# Reading a minibinder interface on adenylate kinase isoenzyme 6

The binder covers a largely helical surface of the adenylate kinase isoenzyme 6 homolog from Tremellomycetes, where exposed hydrophobic side chains lie among threonines and glutamates. The binder itself has 73 residues and three helices. All structures, and all verdicts on whether binding rises, falls or holds, are computed rather than measured.

Target sequence: MTTHHPRQFPVILITGTPGTGKTLHATLLTSLLADSPTPLTHIDIGQLVKTRGFHEGFDEEWQSYTVDEDRLLDYLEEVLNPEEAPAGTGFVIDHHDPSLFPERWIDLAVCLTADNGVLHERLTARNYPPAKLTENLTAEIMLTCLTETRESYAPELIVELTSNGEGEDVDENVRRIGDWVEAWVRDRKEGVHGEEGEDGEGGEGGEA

Starting binder: MTREERIALLRAFVEEARPKFEEQWERHQRKGGPISFEDFADDFIDELLRSSRPPDFEFIRGYLALLEDDDAR

In silico complex, binder last:
Amino acid sequence: MTTHHPRQFPVILITGTPGTGKTLHATLLTSLLADSPTPLTHIDIGQLVKTRGFHEGFDEEWQSYTVDEDRLLDYLEEVLNPEEAPAGTGFVIDHHDPSLFPERWIDLAVCLTADNGVLHERLTARNYPPAKLTENLTAEIMLTCLTETRESYAPELIVELTSNGEGEDVDENVRRIGDWVEAWVRDRKEGVHGEEGEDGEGGEGGEA
Amino acid sequence: MTREERIALLRAFVEEARPKFEEQWERHQRKGGPISFEDFADDFIDELLRSSRPPDFEFIRGYLALLEDDDAR
């Protein structure tokens, strides 16, 4: 897997139970940084599996595709870690299963959560079959996605963010992630961060 | 809701979602060695009761009642 060049931009996972707002967060984050020196490309795994055919067919009972993980991961490896040069953009991966990806790909894992009633209302509006609604709501009540995120990534890579509101929570979350991206790229781009007087004080990158 | 009522409610939720809990239990056993399902469920319930993000117990109560009513029809 080893890249030929260190990455210039981060790879962020935004995960969470379906209905917690993963795609909205990823879309707004990408838009926020589009005209900045720190661009991100949104990888919507659900869309990718569907449009590129990385699946073994549609499961009518669960109203979902069965993912062909080998093909998906082979493709993503080439996108995230191209052999000839580092990618000219960072990435935000949007997917409900945080354990699918090798830990080495992910520089920040954001796990979105929602209050039970909020999630129930959102899932009801999606007109899911009762079994699919129950499955997803149960997963959130059990904290399944958060638990799997904690099992998949080092604690210092994980950020838990609440997604209960339609605007305020999302805007603040997106701003926080964007700030993190800009700090990460600044530290990586300089290479000699902390020369004169930047020691400690340049710690916008996450120090206390 | 009393602590005993919250425990009873979470027990009922575990049974309602038993296939999902068994899936998690099996994953846990592969990583950490054998534990009974009952002990796994007890540990999980204890963690939820102590969590800084506890479940919405009134929501769960209403949700379980709704599911039981659908089954009766």

Each variant is made from the running best, initially the starting binder. Residues numbered up to 73 are the binder's here, and all higher numbers are the target's.

## F59L

Binder Phe59, in helix 3, rests against target Asn116, Gly117, His120 and Leu137. Is the F59L variant predicted to be at least as good as the running best?

No, it falls short. Leucine keeps Asn116 and His120 but loses Gly117 and Leu137. Although Phe44 picks up Ile141, the smaller side chain probably leaves this patch underfilled.

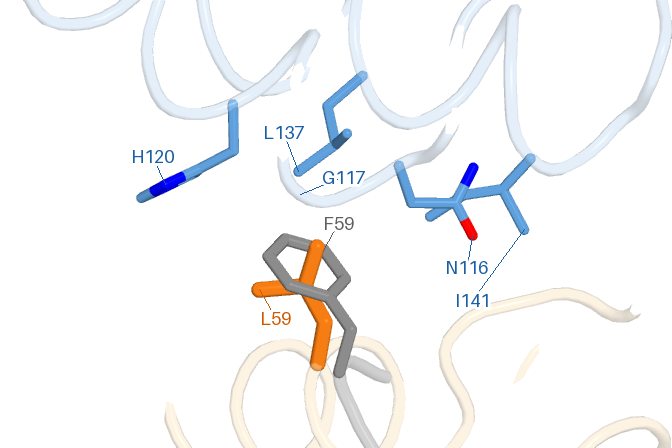
F59L, with the old side chain gray, the new one orange, and target residues including Asn116, His120 and Leu137 blue. Here and below, any dashes link polar atoms that lie close in one sampled model; only those that persist from model to model count as bonds in the text.

## R53Q

Arg53, in a binder loop, hydrogen-bonds to target Thr113. Is the R53Q variant expected to bind less well than the running best?

No, comparable binding is expected, and Arg53 stays. Glutamine loses the hydrogen bond and only grazes Thr162, suggesting that the bond contributes little.

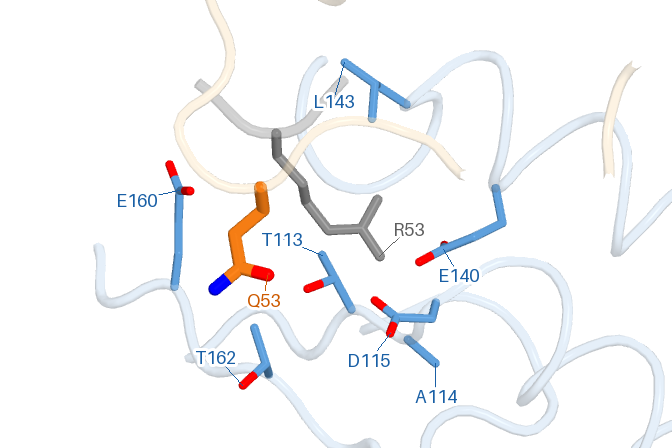
R53Q near target Thr113, Asp115 and Thr162.

## F44I and R53H

Binder Phe44, in helix 2, lies against target Met142, while Arg53 bonds to Thr113. Is predicted binding gained or reduced with F44I and R53H together?

Neither; it is about the same, and the pair is not kept. Ile44 scarcely reaches Met142, whereas His53 contacts Leu143 and hydrogen-bonds to Glu160. Leu48 also gains Met142. Losses and gains may cancel, but neither mutation is isolated.

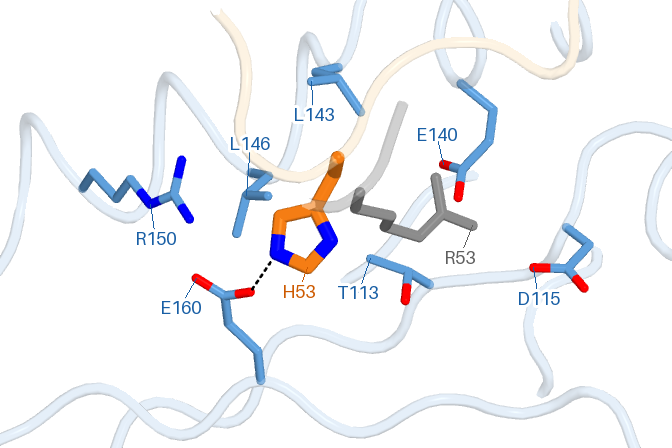
R53H near target Thr113, Leu143 and Glu160.

## F13L

Binder Phe13, in helix 1, covers target Thr138 and Ile141. Is F13L predicted to improve on the running best?

No, it is a large step backward. The variant cannot be placed reliably on the target, so its contacts are unknown. The ring may supply bulk needed to seat helix 1.

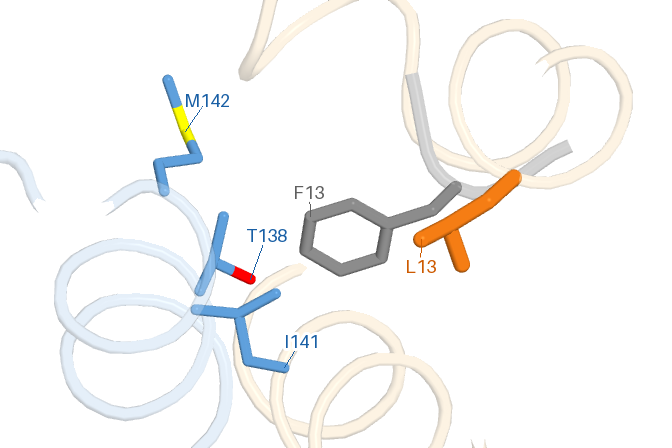
F13L laid onto the earlier design's pose, beside target Thr138, Ile141 and Met142.

## K20Q

Binder Lys20, in helix 1, touches target Glu135, Thr138 and Met142 and forms a salt bridge with Glu135. Does K20Q at least match the running best in predicted binding?

Yes, and far surpasses it, so K20Q is carried forward. Glutamine keeps all three neighbors and trades the salt bridge for a hydrogen bond to the Glu135 backbone. Tyr63 shifts its hydrogen bond from Thr134 to Thr138 and gains Ile141. The benefit may come from this broader settling of the interface.

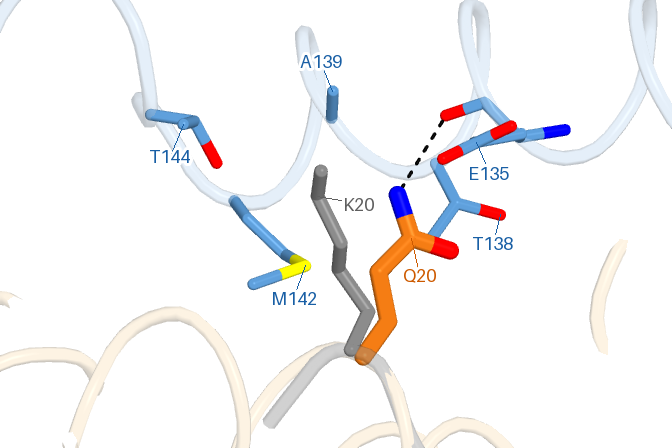
K20Q beside target Glu135, Thr138 and Met142.

## F21L

Binder Phe21, in helix 1, presses on target Met142. Is weaker binding expected with F21L?

Yes, much weaker binding is predicted, and no dependable bound arrangement emerges. Aromatic rings pair well with methionine sulfur, an interaction that leucine probably cannot replace.

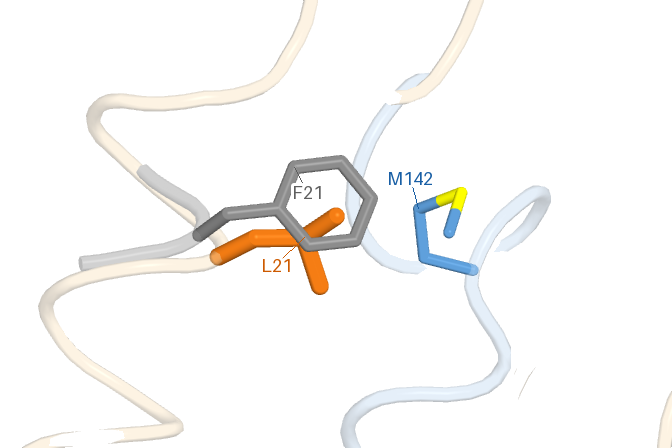
F21L beside target Met142.

## G32R

Binder Gly32, in helix 1, has no lasting contact with the target. Does modelled binding rise or fall with G32R?

It rises, and G32R joins the running best. Arginine lies against target Glu151, and Glu47 gains Leu143, though Asp56 loses its backbone hydrogen bond to Asn116. A long, positive side chain plausibly extends the interface toward an acidic edge.

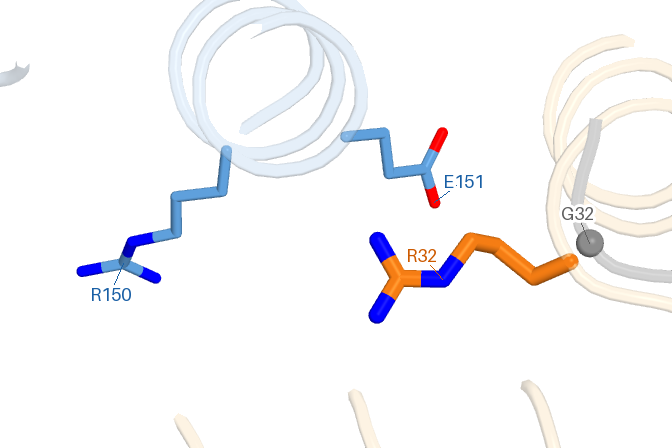
G32R beside target Arg150 and Glu151.

## F44W

Binder Phe44 contacts target Met142. Is the larger ring of F44W predicted to be an improvement?

Yes, and it is carried forward. Tryptophan covers both Ile141 and Met142 and hydrogen-bonds to their backbone. Its indole offers more surface and an NH donor that phenylalanine lacks, which likely explains the gain.

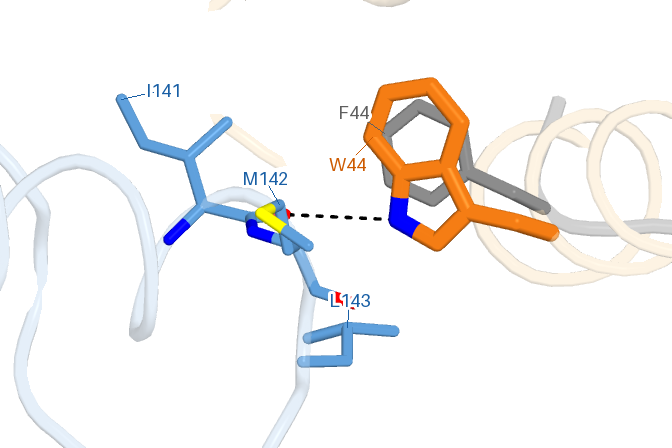
F44W beside target Ile141, Met142 and Leu143.

## Q20V

Binder Gln20 bonds to the backbone of target Glu135 and touches Glu135, Thr138 and Met142. Does Q20V clear the bar set by the running best?

No, its predicted binding falls far short. Valine loses Met142 and the hydrogen bond, while His28, Arg32 and Trp44 also lose hydrogen bonds. A short, branched side chain probably lacks the necessary reach and suits the helix less well.

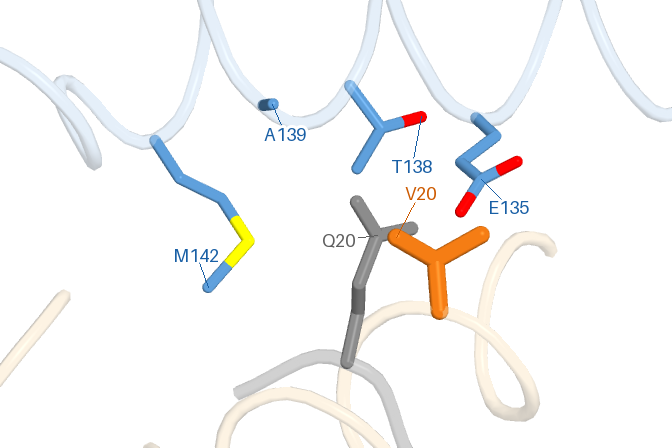
Q20V beside target Glu135, Thr138 and Met142.

## R53T and I60T

Binder Arg53 now rests on target Thr162, and Ile60, in helix 3, on Ile141. Should R53T with I60T be expected to bind less well?

Yes, weaker binding is predicted. Thr53 makes no stable contact, Thr60 only brushes Asn116 and Ile141, and Trp44 loses its hold on Ile141. Since position 53 tolerated glutamine, lost hydrophobic packing at 60 is the likelier cause, though the pair cannot establish that.

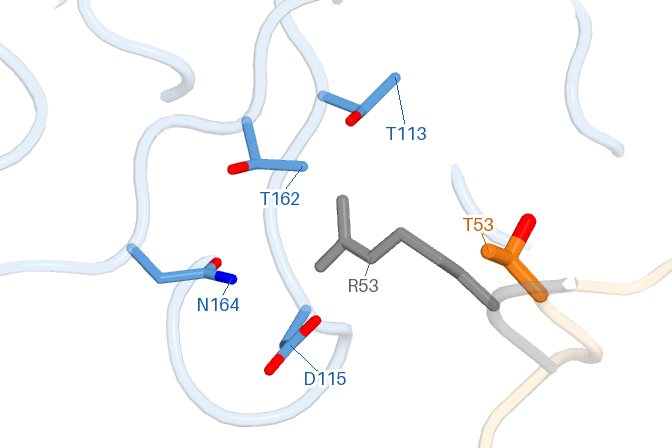
R53T near target Thr113, Asp115 and Thr162.

## L67W

Binder Leu67, in helix 3, only skims target Thr134. Is computed binding gained or reduced with L67W?

Greatly reduced. Tryptophan does settle against Thr134, but Gln20 loses Met142, and His28 and Arg32 lose hydrogen bonds to Glu151 and the Arg150 backbone, respectively. The extra bulk may tilt the binder away from more useful contacts.

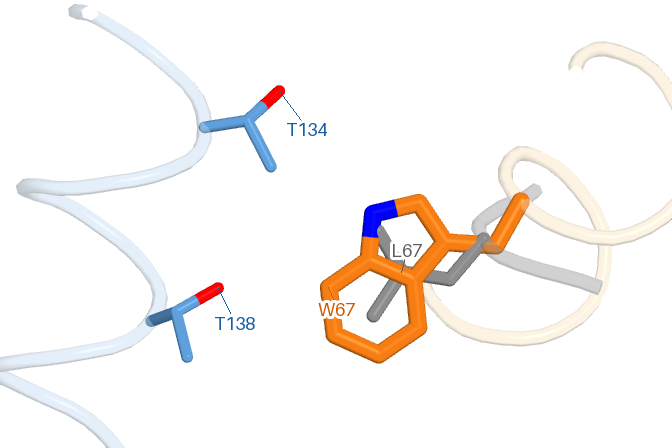
L67W beside target Thr134 and Thr138.

## Q20P and W44F

Binder Gln20 bonds to the target backbone at Glu135, and Trp44 at Ile141 and Met142. Are Q20P and W44F together predicted to improve on the running best?

No, they are a major step backward. Those hydrogen bonds vanish: Pro20 touches only Glu135 and Thr138, and Phe44 only Met142. Arg32 also loses Arg150 and Glu151. Proline probably distorts helix 1, and W44F undoes an earlier gain, so both may contribute.

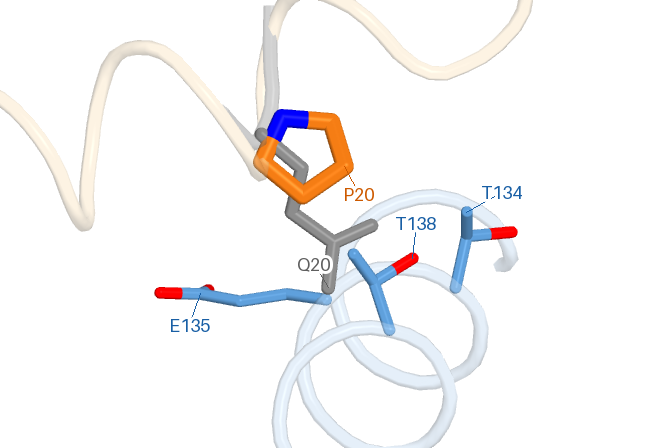
Q20P, with the old binder laid onto the new pose, near target Thr134, Glu135 and Thr138.

## Q20K and S51R

Binder Gln20 spans target Glu135, Thr138 and Met142, while loop residue Ser51 has no regular partner. Is Q20K with S51R predicted to be at least as good as the running best?

Yes, it surpasses it, and both mutations are kept. The restored lysine touches Thr138 and Met142 but not Glu135. Arg51 forms a salt bridge with Glu160, despite lying near the like-charged Arg150. Because lysine earlier did much worse than glutamine, this bridge is a plausible source of the gain, but S51R is not tested alone.

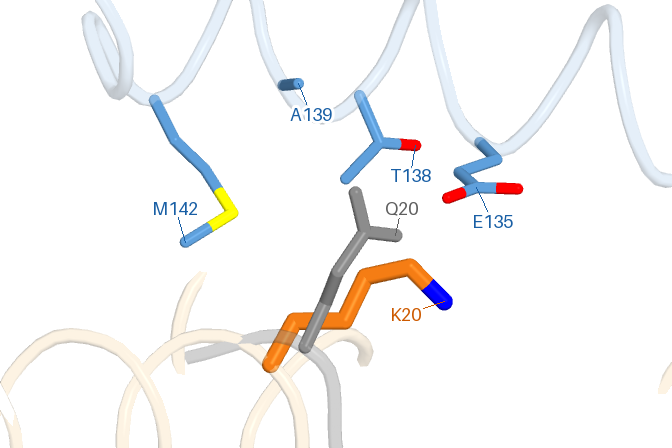
Q20K beside target Glu135, Thr138 and Met142.

## F13W

Binder Phe13 still covers target Thr138 and Ile141. Is poorer binding expected with F13W?

Yes, weaker binding is predicted. Tryptophan keeps Ile141 but loses Thr138, and Tyr63 loses a hydrogen bond to the Thr134 backbone. With both smaller and larger replacements doing worse, this site appears to favor the shape of phenylalanine.

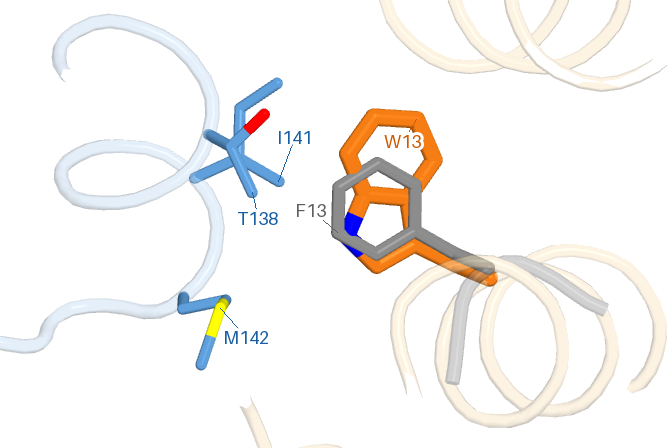
F13W beside target Thr138, Ile141 and Met142.

## F21I and H28Y

In binder helix 1, Phe21 contacts target Met142, and His28 touches and hydrogen-bonds to Glu151. Does predicted binding rise or fall with F21I and H28Y?

It falls sharply. Ile21 still meets Met142 and Tyr28 still meets Glu151, but the hydrogen bond is gone, as is Asp56's backbone bond to Asn116. The F21L result suggests that losing the ring matters, although H28Y may share the cost.

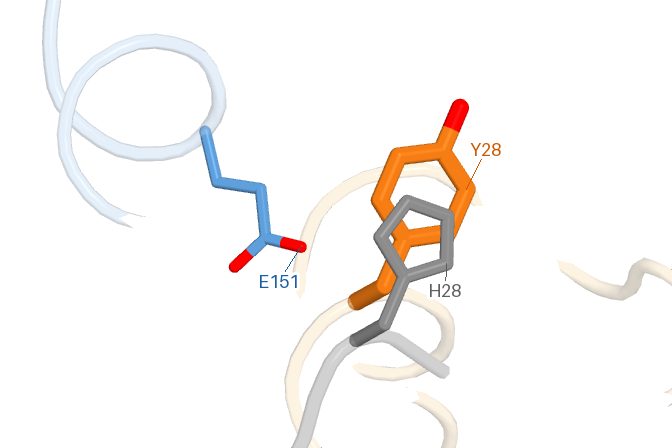
H28Y beside target Glu151.

## Y63F

Binder Tyr63, in helix 3, lies on target Leu137 and Ile141 and hydrogen-bonds to Thr138 and the Thr134 backbone. Is Y63F predicted to be an improvement?

No, it is roughly equal, so Tyr63 stays. Phenylalanine makes neither hydrogen bond yet touches all the same residues. The ring apparently matters more than the hydroxyl.

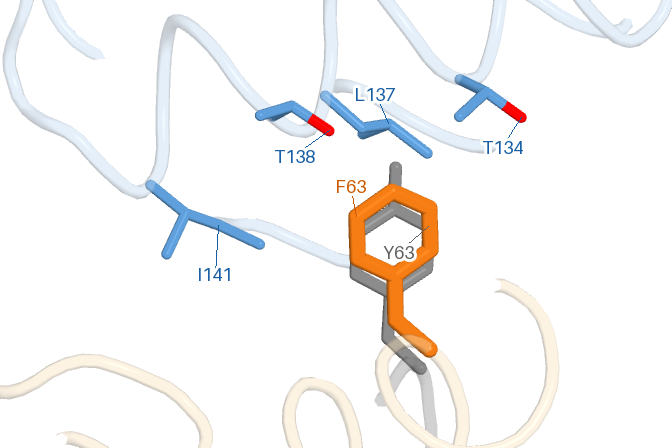
Y63F beside target Thr134, Leu137, Thr138 and Ile141.

## What this target wants from a binder

The best design overall carries G32R, F44W and S51R, with position 20 back at lysine. It is predicted to bind far better than the start, and its interface is modelled with confidence.

Final binder: MTREERIALLRAFVEEARPKFEEQWERHQRKRGPISFEDFADDWIDELLRRSRPPDFEFIRGYLALLEDDDAR

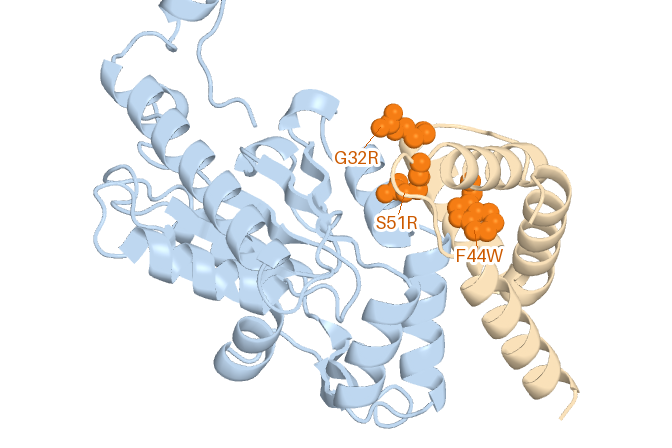
The final complex, with the target pale blue, the binder pale orange, and side chains that differ from the start as orange spheres.

The predictions favor aromatic cover around target Leu137, Thr138, Ile141 and Met142: phenylalanine at binder positions 13, 21 and 59, tyrosine or phenylalanine at 63, and a tryptophan at 44 that also bonds to the target backbone. Position 60 is probably best left hydrophobic. Position 20 needs a long side chain that reaches Met142, with glutamine ahead of lysine in the only direct comparison.

At the edges, the favored design places Arg32 against target Glu151 and Arg51 against Glu160, while position 53 appears tolerant. The predictions argue against replacing the phenylalanines at 13, 21 and 59 with aliphatic residues, adding tryptophan at 13 or 67, and putting valine or proline at 20.